The surface covered by this nanobody was a helical face of the cell division protein ZapA from Acidobacteriota, where small and medium-sized hydrophobic side chains lay among charged and polar ones. Every structure and every effect on binding described here came from computation, not from experiment.

Target sequence: MSVKGQLRACQDFLMVGMRSVERSSSLNSEAGRVLRACMDLVEQLVRQSENVKAAEVETTLNVLNKAAAEIQADEASATAVVSALRNAVGRLQALRAEMKGGEVAPR

Starting nanobody: QVQLQESGGGLVQAGGSLRLSCTTSGRTSSIKVYSWFRQAPGEEREFVGAILVSVSKTYYADSVKGRFTISRDNAKNTFYLQMNSLKTEDTAVYYCAAVRRPGDDSTEYEWYWGQGTQVTVSS

The two are predicted to dock like this:
Amino acid sequence: MSVKGQLRACQDFLMVGMRSVERSSSLNSEAGRVLRACMDLVEQLVRQSENVKAAEVETTLNVLNKAAAEIQADEASATAVVSALRNAVGRLQALRAEMKGGEVAPR
Amino acid sequence: QVQLQESGGGLVQAGGSLRLSCTTSGRTSSIKVYSWFRQAPGEEREFVGAILVSVSKTYYADSVKGRFTISRDNAKNTFYLQMNSLKTEDTAVYYCAAVRRPGDDSTEYEWYWGQGTQVTVSS
Repeated sequence: MSVKGQLRACQDFLMVGMRSVERSSSLNSEAGRVLRACMDLVEQLVRQSENVKAAEVETTLNVLNKAAAEIQADEASATAVVSALRNAVGRLQALRAEMKGGEVAPR
Repeated sequence: QVQLQESGGGLVQAGGSLRLSCTTSGRTSSIKVYSWFRQAPGEEREFVGAILVSVSKTYYADSVKGRFTISRDNAKNTFYLQMNSLKTEDTAVYYCAAVRRPGDDSTEYEWYWGQGTQVTVSS
């Protein structure tokens, strides 16, 4: 249950969504573009791993959570994208709880 | 490397409006997310809102949705927080933050933060 392992799991959930977008040729759809932007955000956290700060996790969690809530369901890949975002949010919520309870050093 | 500077804070009466600016410099063309946070004395830093640059989508905390608006002016390398219908609980130091696209340069992996600007809402 390392910080890096949790962030990698978050990234893996988003990759499932991205593969669905690719299969449906929806890369340029609104949902596909939003998913890619969210994936870039998570990738930045993965790169920081042990140095990730609580505020960065909070930003990422809130963006993904709100994006999942606002994606319109009528796109071909929207269900897969929303599911990917919600699963990634669950991982970020668990990480945030660990940082509060386990005292992860910010900075 | 990216540098951020907030401005526009001050004292305002409840029900009033205020516009914060976050001026960015450095390698700004690769920024993918701008965000606003706030922190009241004795409290944790709280997410206020963000904009995903590539899709121009804005997202807000429930406590400010409908009252606050994030926008950008690319020509000025500035993004804004328009705060309307201000309440005393909006009193805080407001911070802007930016995240760049990952690349080969290790400096592109970091989140960048401003120094903060005080907003005080009096009743």

At the start, the binder's CDR1 met target Asp40 and Leu41, CDR2 lay across Val34, Ala37 and Val63, and CDR3 covered the area around Gln44. Each design was made from the reference, meaning the best design so far, and its mutations were carried forward only if it became the new reference.

The first design combined L52F and P102L. In CDR2, Leu52 had rested against target Ala37 and Val63, while Pro102 in CDR3 had touched target Glu43 and Arg47. The variant was predicted to be a far worse binder than the reference. It could not be placed reliably on the target. Crowding at position 52 or a loss of loop rigidity at 102 could have been responsible.

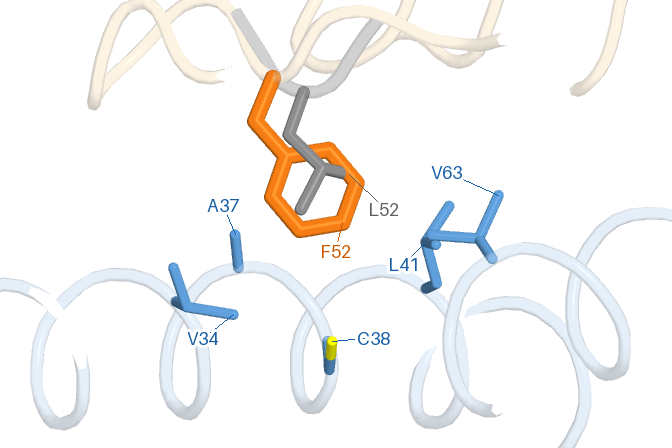
L52F beside target Val34, Ala37, Cys38, Leu41 and Val63, with the old side chain gray, the new one orange and target residues blue. Here and below, any dashes link polar atoms that lie close in one sampled model; some don't hold up in repeat predictions, and the text doesn't count them.

V55Q and Y109T came next. Val55 in CDR2 had contacted target Arg33 and Val34, and Tyr109 in CDR3 had hydrogen-bonded to target Gln44 and Arg47. With both applied, predicted binding went down. No dependable pose emerged, so the loss of a hydrophobic contact and the loss of the tyrosine's reach both remained possible causes.

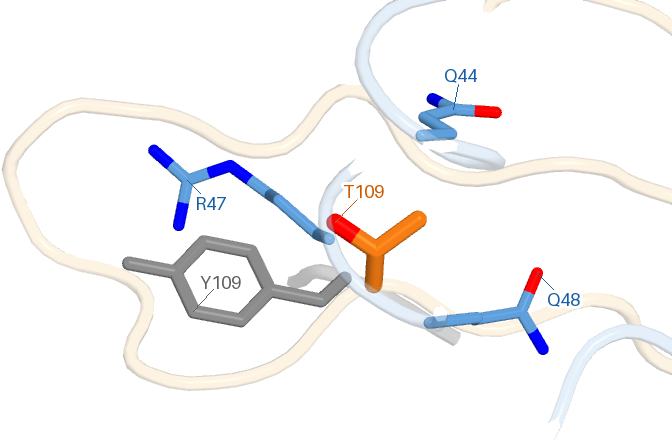
Y109T near target Gln44, Arg47 and Gln48.

Another design paired K57Y with R100Q. Lys57 in CDR2 had formed a salt bridge with target Glu30, whereas Arg100 in CDR3 had only grazed target Gln44. ZapA was expected to find this a far looser partner. Its placement was uncertain, but tyrosine cannot supply the lysine's charge, which may have contributed.

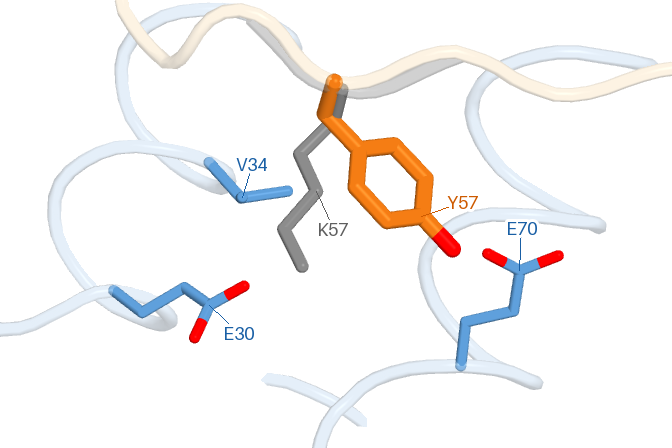
K57Y, laid onto the earlier pose, with target Glu30, Val34 and Glu70.

S35D and K57D put aspartate in place of CDR1 Ser35, which had brushed target Thr59, and of the lysine paired with target Glu30. Modelled binding was severely impaired, and no clear pose was found. An acid facing Glu30 would plausibly be repelled, although burying a charge at position 35 could also have been costly.

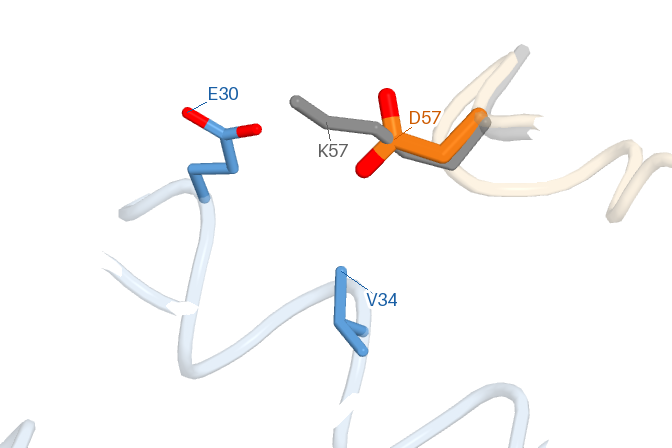
K57D, laid onto the earlier pose, with target Glu30 and Val34.

E110R reversed the charge of a CDR3 residue in marginal contact with target Gln44 and Gln48. Against the reference, the computed verdict was better, and this design became the new reference. Arg110 itself only skimmed target Gln44, so the contacts did not explain the gain.

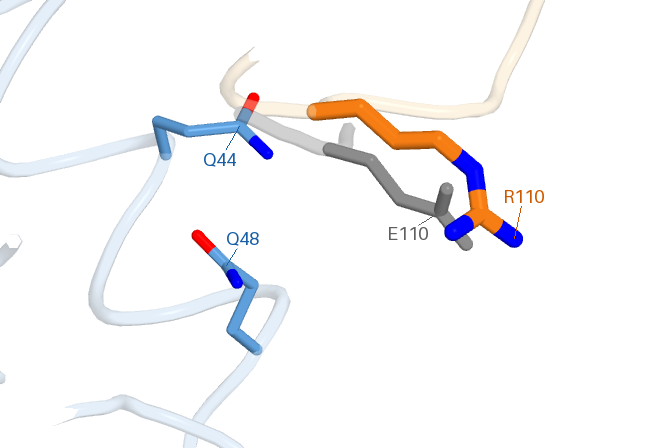
E110R beside target Gln44 and Gln48.

L52G and R110Y removed the side chain lying on target Ala37 and Val63 and replaced the arginine near target Gln44. Next to the reference, the variant was predicted to bind far worse. The nanobody sat differently, with Gly52 just reaching target Phe13 and Tyr110 making no lasting contact. Losing a hydrophobic anchor may have let it shift, though the two mutations were not separated.

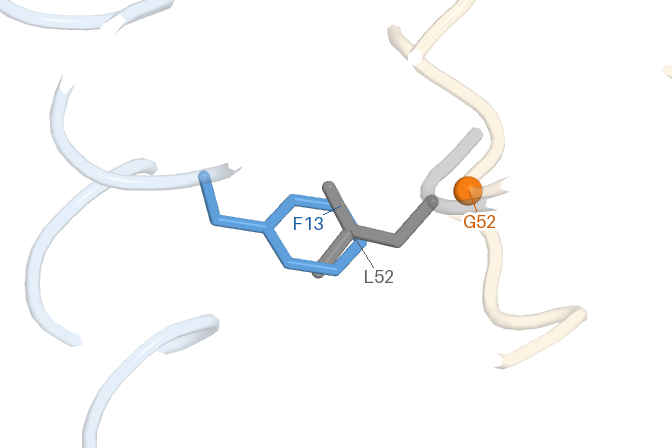
L52G near target Phe13, with the old binder laid onto the new pose.

Y109K changed a CDR3 tyrosine that, in this reference, only grazed target Gln44. The variant was predicted to be about as good a binder as the reference, which stayed in place. Lys109 found no steady partner, binder Arg110 came near the like-charged target Arg47, and binder Phe47 lost contact with target Thr59. The tyrosine ring appeared dispensable here.

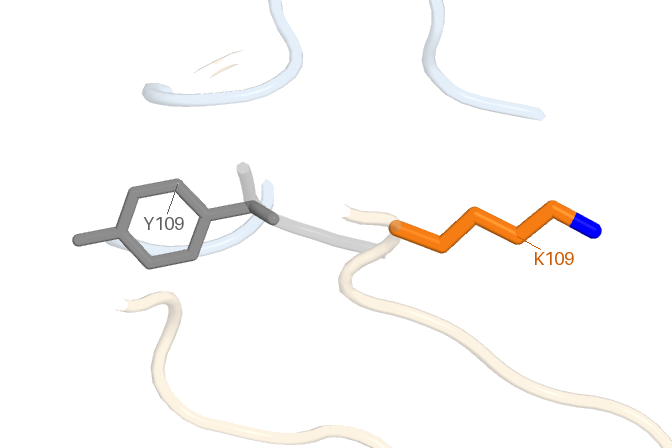
Y109K, with the old binder laid onto the new pose and no target residue close enough to draw.

Y59V altered the CDR2 tyrosine that lay against target Lys66, Ala67 and Glu70. With this mutation, predicted binding fell steeply. The model gave no trustworthy pose, but a short, branched valine probably could not span the surface that the ring had covered.

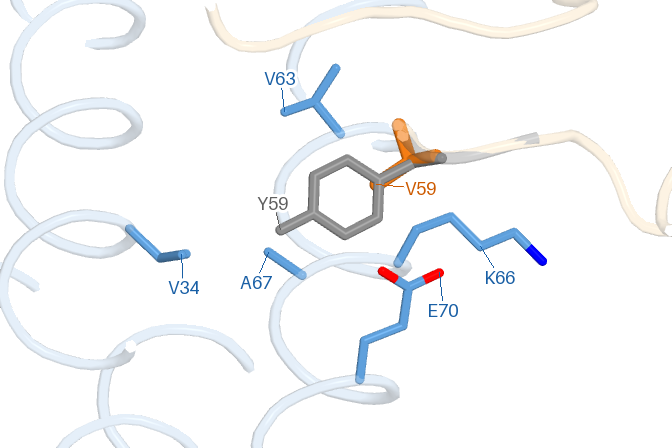
Y59V with target Val34, Val63, Lys66, Ala67 and Glu70.

Y59L replaced the same ring on target Lys66, Ala67 and Glu70 with leucine. The target was expected to find this a looser partner. Leu59 touched target Val63, Lys66 and Ala67 but not Glu70. Binder Lys57 gained a salt bridge to that glutamate while losing its packing against target Glu30, and binder Ser54 gained a backbone hydrogen bond to target Arg33. These adjustments apparently fell short of replacing the tyrosine.

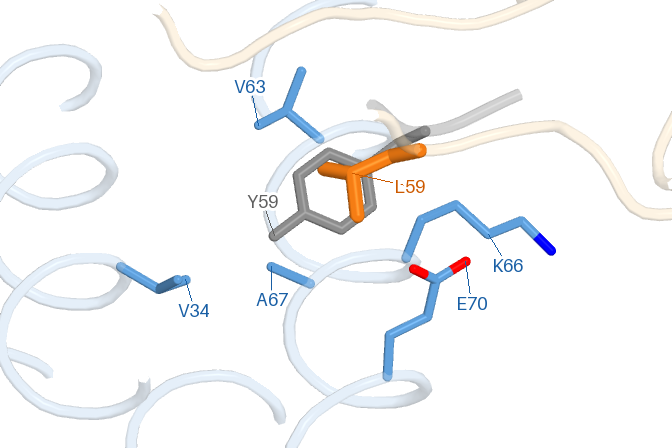
Y59L among target Val34, Val63, Lys66, Ala67 and Glu70.

Y59F removed only the hydroxyl from the ring that contacted target Lys66, Ala67 and Glu70. Computed binding was greatly impaired. Phe59 kept all those neighbours, so the contacts offered no explanation. The hydroxyl may have mattered in this charged setting, yet leucine also lacked it and had cost less.

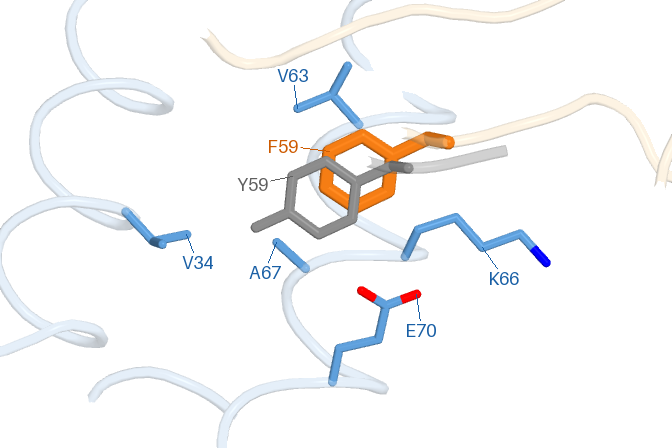
Y59F facing target Val34, Val63, Lys66, Ala67 and Glu70.

Y59W enlarged that ring, while W111H shrank a CDR3 residue resting on target Leu41, Glu56 and Thr59. In the computed comparison with the reference, the pair came out far worse. Without a reliable pose, excess bulk at position 59 could not be distinguished from lost hydrophobic surface at 111.

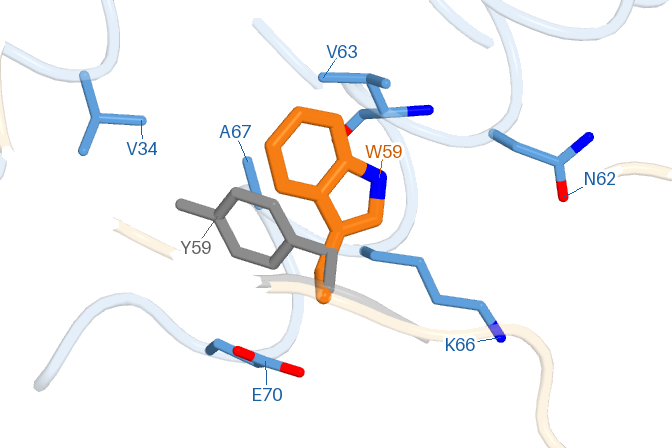
Y59W, laid onto the earlier pose, with target Val34, Asn62, Val63, Lys66, Ala67 and Glu70.

V33A trimmed a CDR1 residue that leaned on target Leu41. The variant was predicted to bind better than the reference and took its place. Ala33 hardly reached Leu41, but binder Leu52 now packed against that target residue. A smaller side chain may have allowed a neighbouring loop to settle closer.

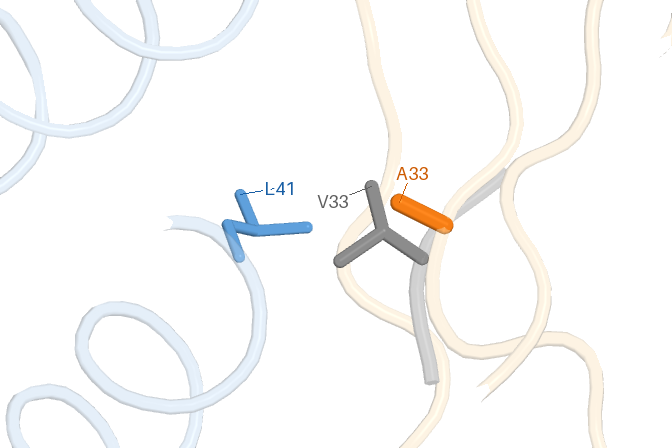
V33A next to target Leu41.

L52V shortened the CDR2 leucine that now contacted target Ala37, Leu41 and Val63. It was predicted to make a far worse binder than the reference. Val52 retained only target Val63, and a new contact between binder Lys57 and target Val34 evidently did not compensate. This single mutation suggested that leucine's length was needed to bridge the hydrophobic patch.

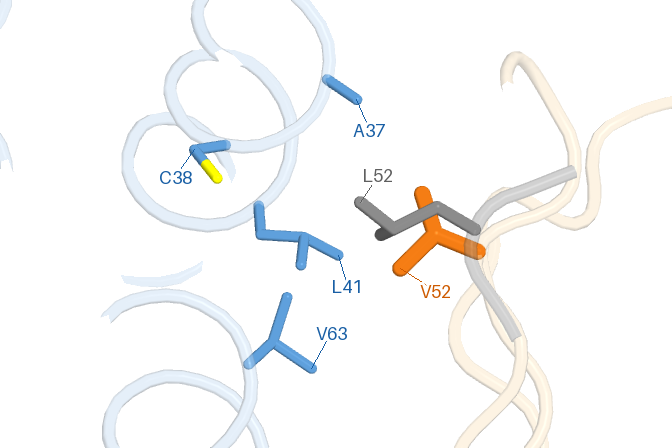
L52V with target Ala37, Cys38, Leu41 and Val63.

K32L and Y34V both lay in CDR1, where Lys32 had formed a salt bridge with target Asp40 and Tyr34 had made no persistent contact. With both applied, predicted binding went up, and the design became the reference. Leu32 touched target Asp40 and Leu41, while binder Val34 stayed off the target. Binder Ser35 gained a hydrogen bond to target Thr59, and binder Tyr109 settled against target Gln44. Hydrophobic packing may have outweighed the salt bridge, although either mutation could have helped.

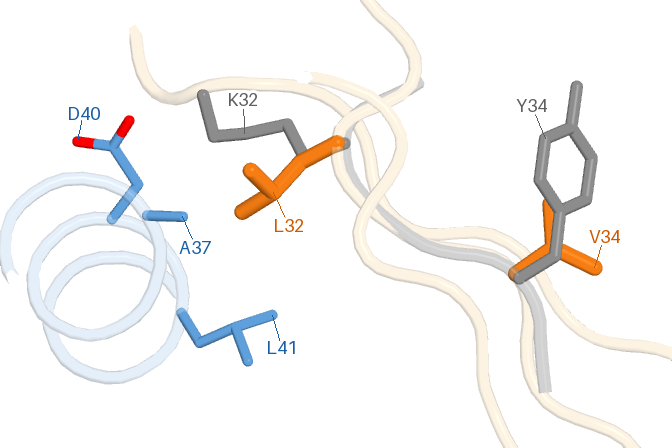
K32L and Y34V with target Ala37, Asp40 and Leu41.

T28I was then combined with Y109K. Thr28 in CDR1 had no stable target contact, while Tyr109 lay against target Gln44 and made a backbone hydrogen bond to it. ZapA was expected to find this a tighter partner, and it became the reference. Neither new residue engaged the target steadily, but binder Arg110 now packed against target Gln44 and Gln48, despite nearing Arg47. The benefit was probably indirect, and since Y109K alone had been neutral in an earlier reference, its source remained unclear.

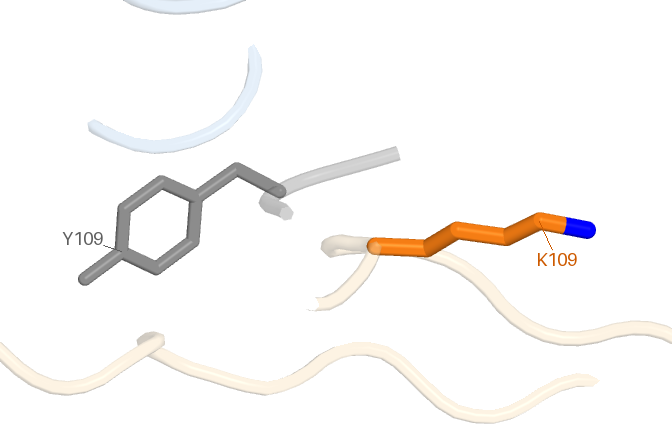
Y109K, with the old binder laid onto the new pose and no target residue within drawing range.

L52W and V55W placed two large rings in CDR2, where Leu52 had touched target Ala37, Leu41 and Val63, and Val55 had touched target Arg33. Modelled binding was badly impaired. Trp52 added target Cys38, and Trp55 added target Val34 and Ala37. However, binder Lys57 lost its packing against target Glu30, and binder Tyr60 lost its backbone hydrogen bond to target Lys66. The added bulk may have displaced more valuable interactions.

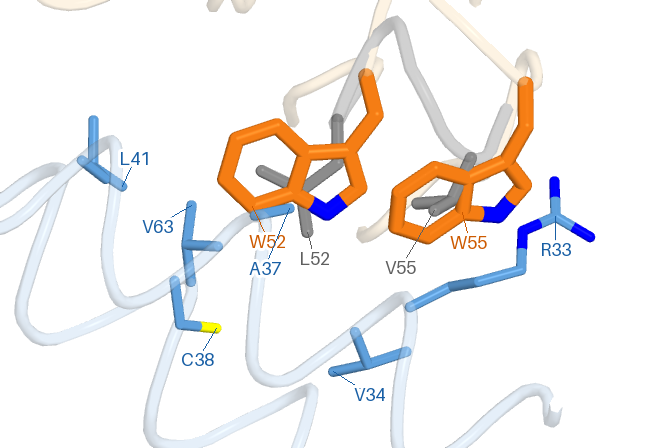
L52W and V55W with target Arg33, Val34, Ala37, Cys38, Leu41 and Val63.

R100A and R110E replaced two CDR3 arginines. Arg100 had brushed target Gln44, while Arg110 had hydrogen-bonded to it and lain against target Arg47 and Gln48. The computed result was roughly equivalent to the reference, which was retained. Ala100 still brushed Gln44, and Glu110 kept the packing while exchanging the hydrogen bond for a salt bridge with target Arg47. Gains and losses may have cancelled.

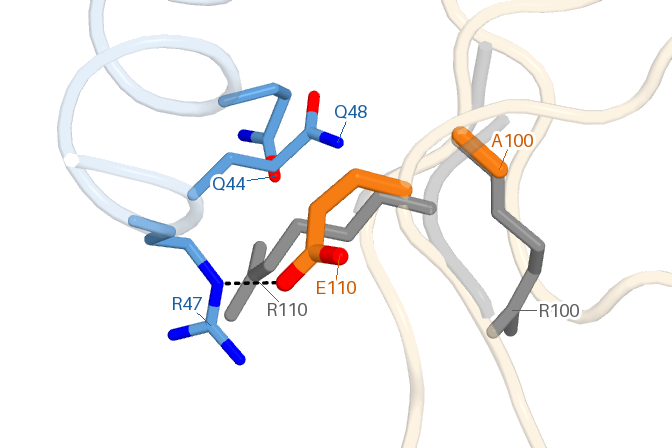
R110E and R100A with target Gln44, Arg47 and Gln48.

V99R put a long, charged side chain in place of a CDR3 valine resting on target Gln44. Next to the reference, it was predicted to bind worse. Arg99 kept that contact and added a hydrogen bond to Gln44, which perhaps did not repay the cost of drawing a charge partly out of water.

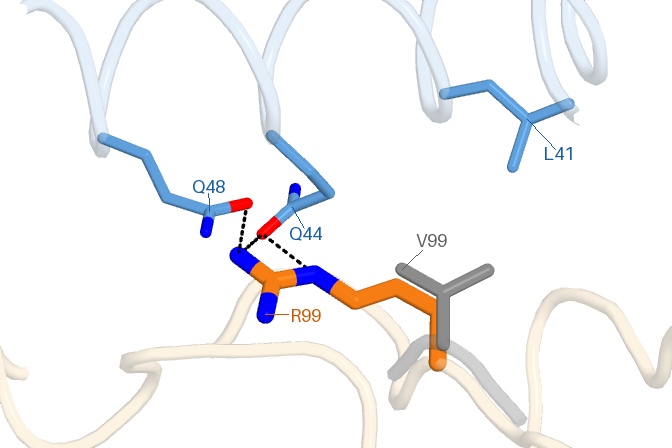
V99R with target Leu41, Gln44 and Gln48.

The best design overall carried T28I, K32L, V33A, Y34V, Y109K and E110R. It was predicted to bind far better than the start, and its interface was modelled with confidence.

Final nanobody: QVQLQESGGGLVQAGGSLRLSCTTSGRISSILAVSWFRQAPGEEREFVGAILVSVSKTYYADSVKGRFTISRDNAKNTFYLQMNSLKTEDTAVYYCAAVRRPGDDSTEKRWYWGQGTQVTVSS

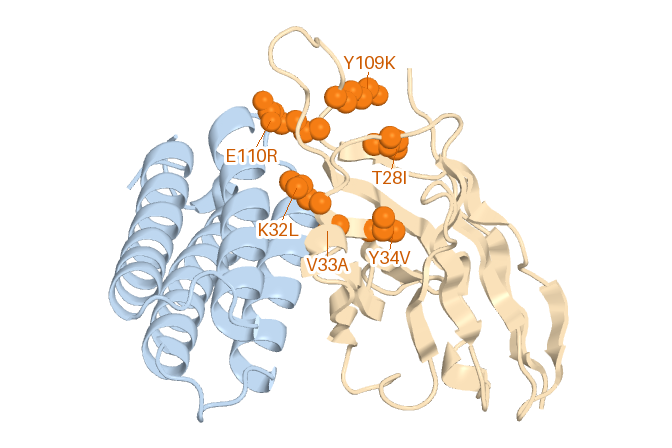
The whole final complex, with the target pale blue, the binder pale orange and side chains that differ from the start as orange spheres.

Taken together, the predictions favored a closely fitted CDR2. Binder Leu52 suited the hydrophobic patch of target Ala37, Leu41 and Val63, and binder Tyr59 outperformed every replacement tried against target Lys66, Ala67 and Glu70. A positive Lys57 facing target Glu30, a compact Val55 against target Arg33 and an aromatic Trp111 on target Glu56 and Thr59 also seemed worth keeping, though these were changed only in pairs. Salt bridges from binder Asp62 to target Lys66, Lys65 to target Glu70, and Arg101 to target Asp40 and Glu43 added to the modelled interface but went untested.

Near target Leu41, the predictions favored a small alanine at binder position 33 and a leucine at 32, the latter accompanied by valine at 34. Binder position 110 accommodated a long side chain of either charge against target Gln44, Arg47 and Gln48, and position 109 did not need a ring. The changes to avoid, by the same predictions, were shrinking Leu52, crowding CDR2 with larger aromatic residues, replacing Tyr59 even with phenylalanine, and putting arginine in place of Val99.